Side-chain replacements in a minibinder against an RpiR-family regulator

The target is an RpiR-family transcriptional regulator from Enterobacteriaceae.

Target sequence: MLRSARRIILTGIGASGLVAQNFAWKLMKIGFNAAAVRDMHALLATVQASSPDDLLLAISYTGVRRELNLAADEMLRVGGKVLAITGFTPNALQQRASHCLYTIAEEQATNSASISACHAQGMLTICCSLR

Starting binder sequence: DRTRNLVKRSINIVKSVIRKLKKRYKKSSGLRKKLIKIQIITAEAALFALKLLLKKSSYSKKDEENAIVLAVKAVILDHDIENGKIVVIDYHSN

Predicted starting complex, target first:
Amino acid sequence: MLRSARRIILTGIGASGLVAQNFAWKLMKIGFNAAAVRDMHALLATVQASSPDDLLLAISYTGVRRELNLAADEMLRVGGKVLAITGFTPNALQQRASHCLYTIAEEQATNSASISACHAQGMLTICCSLR
Amino acid sequence: DRTRNLVKRSINIVKSVIRKLKKRYKKSSGLRKKLIKIQIITAEAALFALKLLLKKSSYSKKDEENAIVLAVKAVILDHDIENGKIVVIDYHSN
Repeated sequence: MLRSARRIILTGIGASGLVAQNFAWKLMKIGFNAAAVRDMHALLATVQASSPDDLLLAISYTGVRRELNLAADEMLRVGGKVLAITGFTPNALQQRASHCLYTIAEEQATNSASISACHAQGMLTICCSLR
Repeated sequence: DRTRNLVKRSINIVKSVIRKLKKRYKKSSGLRKKLIKIQIITAEAALFALKLLLKKSSYSKKDEENAIVLAVKAVILDHDIENGKIVVIDYHSN
């Protein structure tokens, strides 16, 4: 008996593409229908063939890569959801995301105000989720 | 239930991550210690949210989405332990 399963499409450019592949493997190990798509032509085709139950997980620290932003727009158009993994600085991919996870690379976390802002934002997000 | 099993597996990952992070926290100093503290807070918040989901008798579509987001966070935190370069600090729902 076939069961409808939410598919997770993971992607990123360059080094983020390797991270996407690693995450896809870890997600498969806990039971997800997950696959990384690193070729941008294949990514757009995959997203355009997606359903409203599908999730695009896009990894881009800067959030400015046009190819990823286009794929995110297409995922939303077909009714799917977008989870973005970006740096903290506001960016175009964040604006498209249904959910966003923020990251700080160790080399870039030299500003104590940035660390404090991330801490406060984390507490606010938890409170909103609990409502 | 697929969502409930996902939540249970995510809890196990996050618990393991917290244990490892606390060991690293004790041995660290300076900026590294602050970053590890943020990772611990993030992991503990994720664990709390996962435990709340586990208690529910049924899951809405929003609950299922949250479980997926939390499972992704668990995977990222586990990856950060291995690599030490990426720190997950928060998430935001639109």

All structures and effects on binding described here come from computation, and none has been measured in an experiment.

The first variant makes three replacements in the binder: R9→E, L31→A and Y91→F. R9, in helix 1, rests against target I30; L31, in helix 2, against target T110 and I115; and Y91, in the strand, against target L101. Predicted binding after these replacements is on par with that of the starting design, which remains the running best.

The binder shifts position. E9 still meets target I30, A31 only grazes target T110, and F91 lies against target Y102 and C118 while its backbone hydrogen-bonds to that of target C100. Gains and losses may roughly cancel.

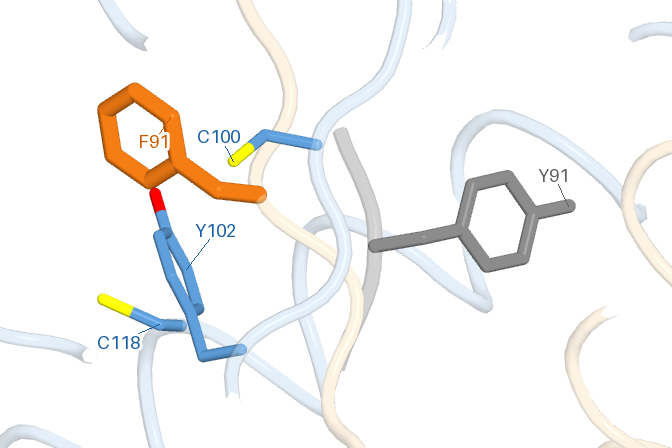
Y91→F near target C100, Y102 and C118, with the old binder laid onto the new pose, the old side chain in gray, the new one in orange and target residues in blue. In every panel, a dashed line is a polar contact in that particular model; the text follows the consensus of the predictions, so the two can differ.

The next variant carries I86→V in the loop before the binder's strand, where isoleucine makes only light contact with target I104. The binder is now predicted to bind the target more readily, and V86 enters the running best. Valine, also branched but one carbon smaller, brushes target I104 and E106. So small a change in contacts does not explain the gain.

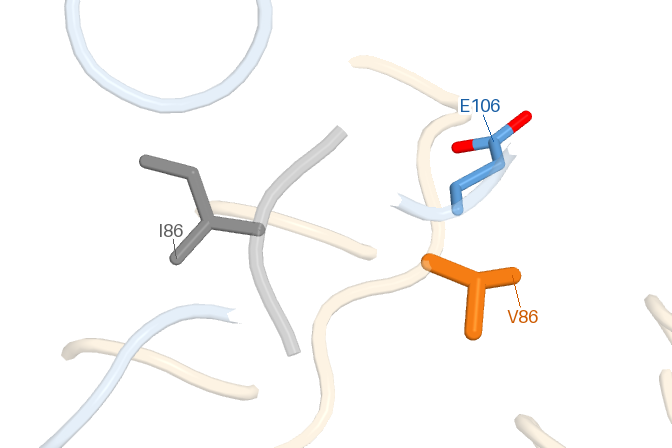
I86→V beside target E106, with the old binder laid onto the new pose.

A71→M, H79→M and H92→E come together. In binder helix 3, A71 touches target F32, while H79 hydrogen-bonds to target N22 and leans on F23. In the strand, H92 hydrogen-bonds to target Y102 and the backbone of C100. Relative to the running best, these replacements make the predicted interaction far weaker, and they are dropped.

In a shifted pose, M71 meets target I30 and F32, and M79 meets target F23 and K26, but E92 only skims target R131. Losing the histidines' hydrogen bonds is a plausible cost, although no single replacement can be blamed.

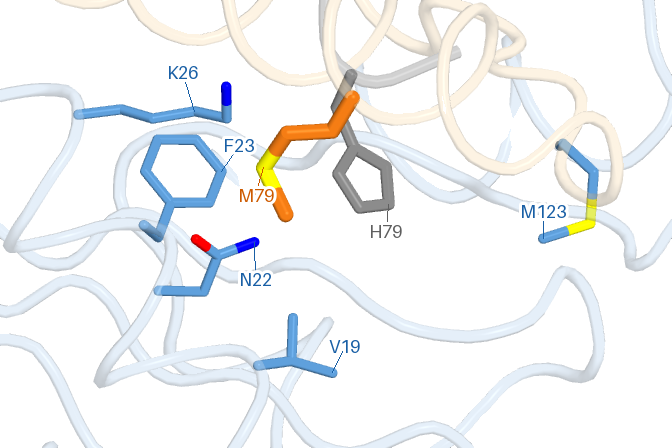
H79→M among target V19, N22, F23, K26 and M123.

V88→A shortens a binder strand residue that sits against target I104. Computed binding afterward is on par with that of the running best, which keeps V88. Alanine has only a glancing contact with target Y102, and the salt bridge from binder R32 to target E106 disappears. The valine side chain appears to contribute little in this setting.

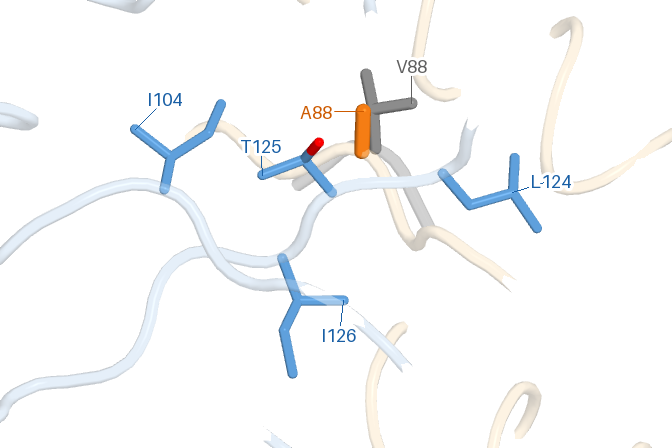
V88→A with target I104, L124, T125 and I126.

I76→E changes a helix 3 residue that nestles against target F23 and I85. The binder is now expected to bind far less readily, and I76 stays. No reliable model of the complex emerges, so there are no new contacts to inspect. The likely reason is that a carboxylate pays heavily for leaving water, and these nonpolar neighbors offer nothing in return.

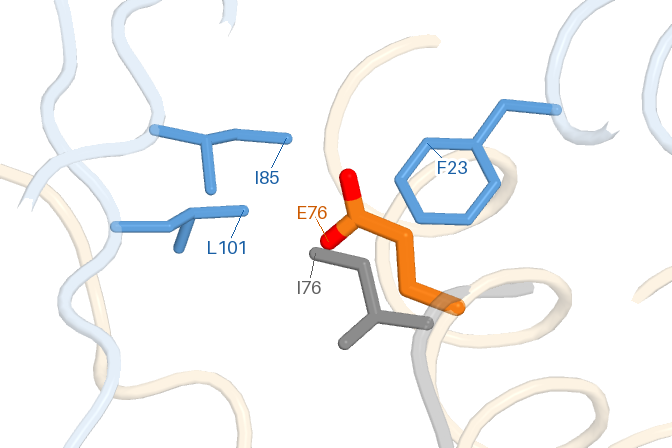
I76→E laid onto the earlier design's pose, near target F23, I85 and L101.

Another variant combines L6→N, H79→D and V86→T. Binder L6, in helix 1, covers target I30, G31 and F32; H79 engages target N22 and F23; and V86 lightly meets target I104 and E106. Relative to the running best, the set makes the modelled interaction far weaker and is not kept. The binder cannot be placed with confidence. Polar groups facing the target's hydrophobic side chains may be responsible, but the three effects cannot be separated.

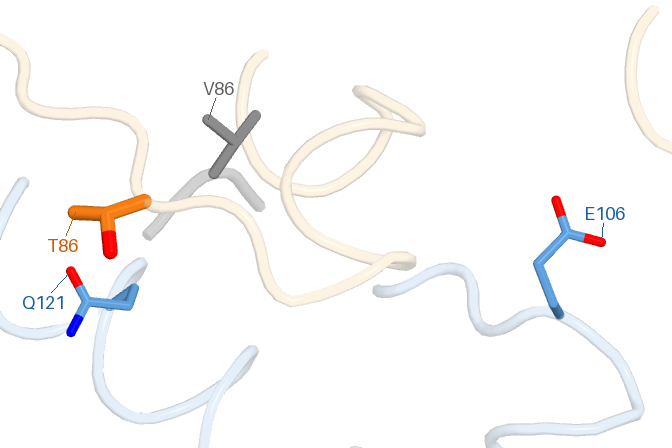
V86→T near target E106 and Q121.

R2→K and A71→L are tried as a pair. Binder R2, in helix 1, touches target A5 and hydrogen-bonds to the backbone of G31, while binder A71 faces target F32. Predicted binding after the pair is worse than that of the running best, so neither is retained.

K2 finds no lasting partner, L71 only brushes target L27 and I30, and the pose moves so that binder V72 leaves target L27. Lysine may be unable to reproduce arginine's hydrogen bond, or leucine may be too bulky for the place alanine occupies.

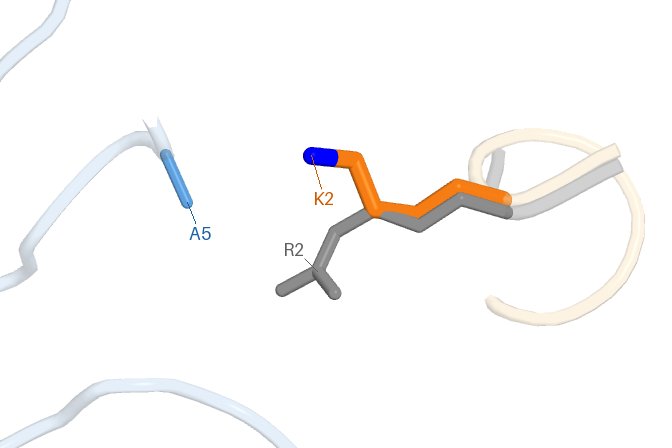
R2→K beside target A5, with the old binder laid onto the new pose.

I68→W and V72→A alter neighboring turns of helix 3. Binder I68 contacts target R6, I8 and F32, and V72 sits among target L27, L57 and L83. The binder is now predicted to bind far less readily, and both original residues stay. The bound arrangement is too uncertain to describe. Tryptophan may crowd its site while alanine leaves a hollow among the leucines, and extra bulk in one place need not make up for missing bulk in another.

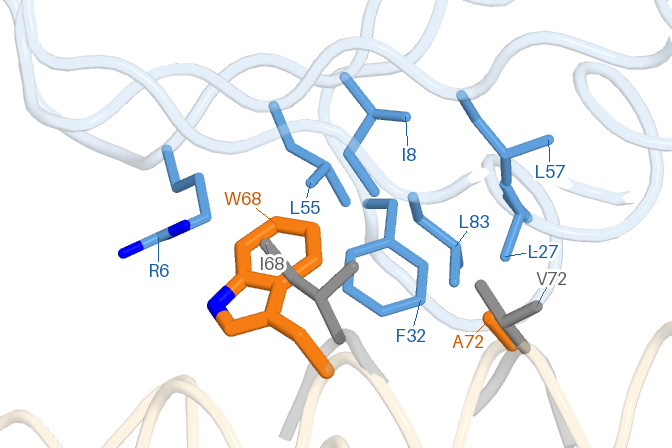
I68→W and V72→A with target R6, I8, L27, F32, L55, L57 and L83.

I76→W is paired with N94→F. Binder I76 lies against target F23 and I85, and N94, at the chain's end, hydrogen-bonds to the target backbone at Q94, A97 and S98. Relative to the running best, the pair makes the computed interaction weaker and is set aside.

W76 reaches target V19, F23, I59, I85, L101 and T103, but F94 has no stable contact. The binder also shifts, and its L6 and I13 lose target I30. The tryptophan's wider reach apparently fails to offset these losses, though either replacement could be the cause.

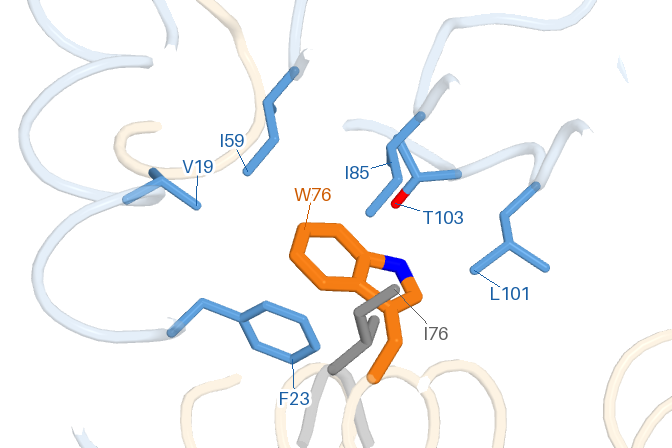
I76→W among target V19, F23, I59, I85, L101 and T103.

The next replacements are L6→D, I76→E and K85→E. Binder L6 contacts target I30, G31 and F32, I76 contacts target F23 and I85, and the loop residue K85 just reaches target E106. Expected binding afterward is far worse than that of the running best, which is unchanged. No dependable pose is found. I76→E is already very damaging alone and could account for this, so the variant says little about the other two.

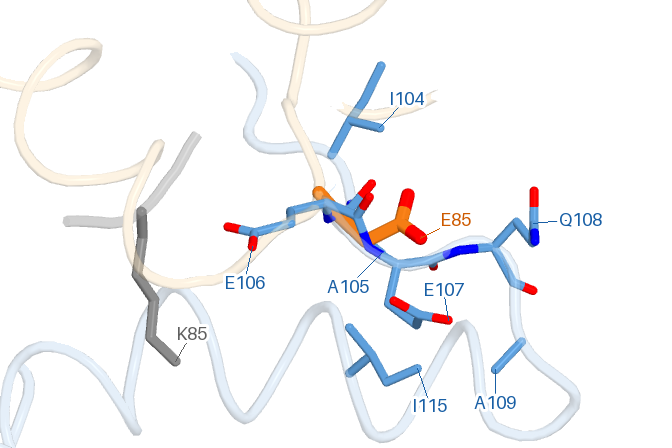
K85→E laid onto the earlier design's pose, near target I104 through A109 and I115.

H79→Y and N83→F sit toward the end of helix 3. Binder H79 hydrogen-bonds to target N22 and touches F23, while N83 has a faint contact with target C127. The binder is now modelled to bind less readily, and neither replacement is carried forward. Y79 lies against target V19, N22 and F23 without the hydrogen bond, and F83 has no consistent partner. The missing bond may matter, but the phenylalanine could also contribute.

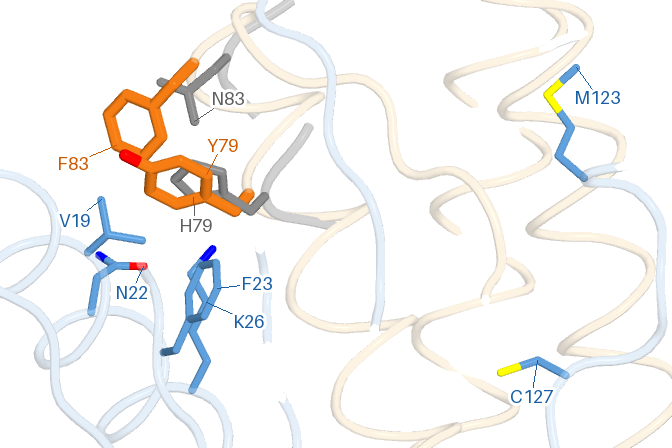
H79→Y and N83→F with target V19, N22, F23, K26, M123 and C127.

V69→N, E82→T and K85→L follow. In helix 3, V69 rests on target H99 and E82 forms a salt bridge with target K26; binder K85 grazes target E106. Relative to the running best, these replacements make the predicted interaction far weaker, and they are discarded. Without a trustworthy model of the complex, one can only infer that removing a charge pair and a nonpolar contact together is costly.

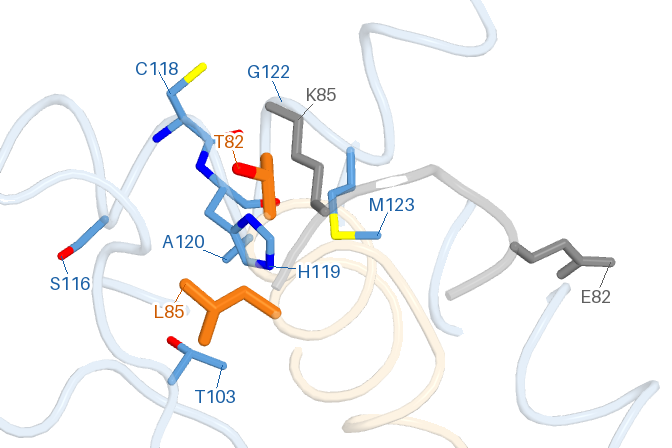
K85→L and E82→T laid onto the earlier design's pose, with target residues including T103, C118, H119 and M123.

L35→E changes a helix 2 residue that has no persistent target contact in the running best. Computed binding after this replacement is worse, so L35 stays. E35 lies close to target E106, the pose shifts, and binder V72 loses target L27. Repulsion between the glutamates is the likely reason: even a position with no firm contact can feel a nearby charge.

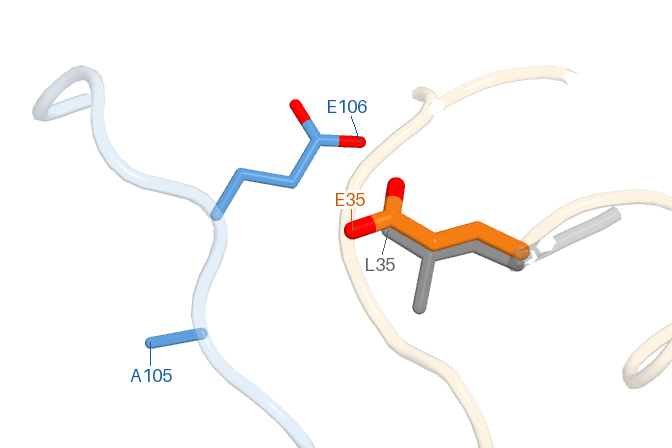
L35→E near target A105 and E106.

E65→Y comes with V87→T. Binder E65, in helix 3, forms a salt bridge with target K81 and a hydrogen bond with H99, and V87, in the strand, touches target T103. The binder is now predicted to bind far more readily, and this variant becomes the running best.

Y65 gives up the salt bridge but still touches target K81, keeps the bond to H99 and reaches L55. T87 stays against target T103. As the pose shifts, binder V86 and V88 gain backbone hydrogen bonds with target E106 and I104, respectively. Better pairing along the target's strand may underlie the gain, but neither replacement is tested alone.

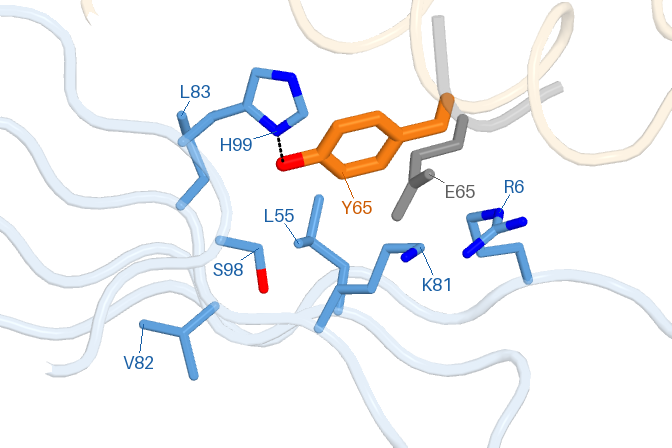
E65→Y among target residues including L55, K81, L83 and H99.

D78→T, E82→K and N94→S are applied next. Binder D78 and E82, both in helix 3, form salt bridges with target K26, and N94 hydrogen-bonds to the backbone of target Q94 and A97. Relative to the running best, the set makes the expected interaction far weaker and is not kept. The binder's placement becomes uncertain. Target K26 would lose its acidic partners and face another lysine, a plausible cause, although the serine may play a part.

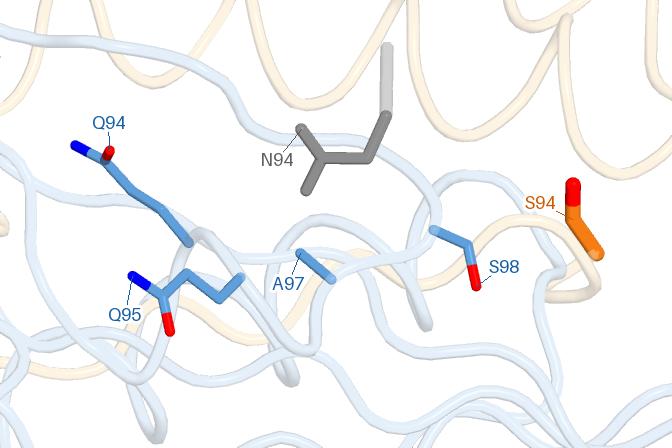
N94→S laid onto the earlier design's pose, near target Q94, Q95, A97 and S98.

Another variant joins I13→Y, Y65→E and D90→F. Binder I13, in helix 1, touches target I30; Y65 contacts target L55, K81 and H99; and D90, in the strand, lies against target Y102 and pairs with its backbone. Predicted binding after these replacements is better than that of the running best, and all three are carried forward.

Y13 stays on target I30, and E65 restores the salt bridge with target K81. F90 keeps the backbone bond and extends its contacts to target I104 and C118. Elsewhere, binder R9 gains a hydrogen bond to the backbone of target K29, and D78 touches target K26 without a salt bridge. Covering more nonpolar surface with F90 may help, but the credit belongs to the set, which evidently does not need tyrosine at position 65.

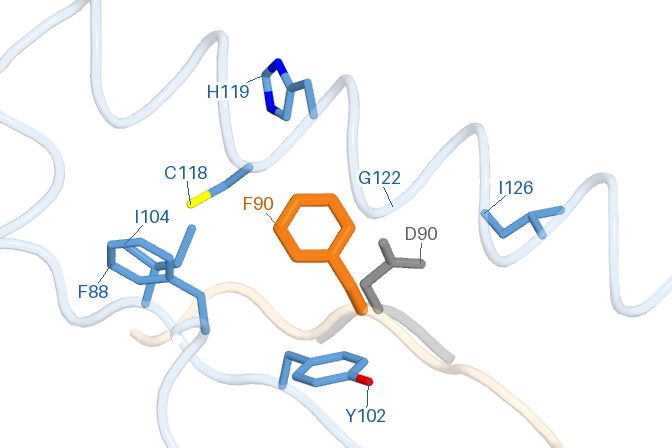
D90→F among target residues including Y102, I104 and C118.

I89→M changes a binder strand residue that lies against target L101. The binder is expected to bind as before, and the running best keeps I89. Methionine meets the same leucine, suggesting that either a branched or a flexible nonpolar side chain can serve here.

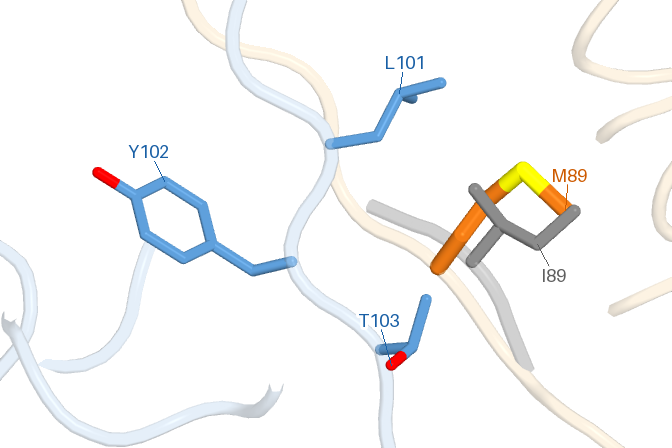
I89→M beside target L101, Y102 and T103.

T87→S removes a methyl group from the binder residue that rests on target T103. Relative to the running best, it makes the predicted interaction neither stronger nor weaker, and T87 stays. Serine only skims target T103, I104 and A105, so close contact by that methyl group seems dispensable.

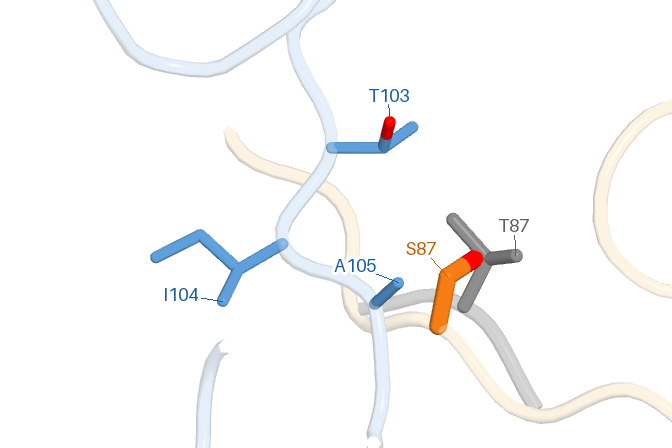
T87→S beside target T103, I104 and A105.

The best design overall carries I13→Y, I86→V, V87→T and D90→F, with position 65 back at its original glutamate. Its interface is modelled with confidence, and its predicted binding is far better than that of the starting design.

Final binder sequence: DRTRNLVKRSINYVKSVIRKLKKRYKKSSGLRKKLIKIQIITAEAALFALKLLLKKSSYSKKDEENAIVLAVKAVILDHDIENGKVTVIFYHSN

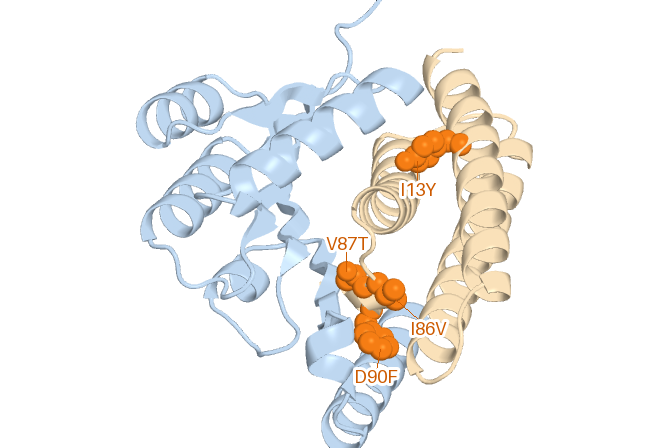
The whole final complex, with the target in pale blue, the binder in pale orange and the side chains that differ from the start as orange spheres.

Against this target, the predictions favor a binder whose helix 3 presents modestly sized nonpolar side chains: I68 and A71 at target F32, V72 and V75 around target L27, and I76 at target F23 and I85. Polar residues border this face, with E65 at target K81 and H99, H79 at target N22, and the acidic D78 and E82 at target K26. From helix 1, R2, L6, R9 and Y13 cover the target's K29 to F32 stretch.

The predictions also favor backbone pairing of binder residues 86 to 92 with target C100 to E106, followed by the hydrogen bonds of binder N94. Valine suits position 86, threonine or serine 87, and isoleucine or methionine 89, while phenylalanine at 90 is part of the best combination. The clearest things to avoid are glutamate at binder position 76, among nonpolar residues, and at 35, near target E106. On the less direct evidence of combined replacements, the predictions also disfavor enlarging binder residues 68, 71 or 76, shrinking 72, making 6 or 69 polar, replacing H79 or N94, and removing the acids beside target K26.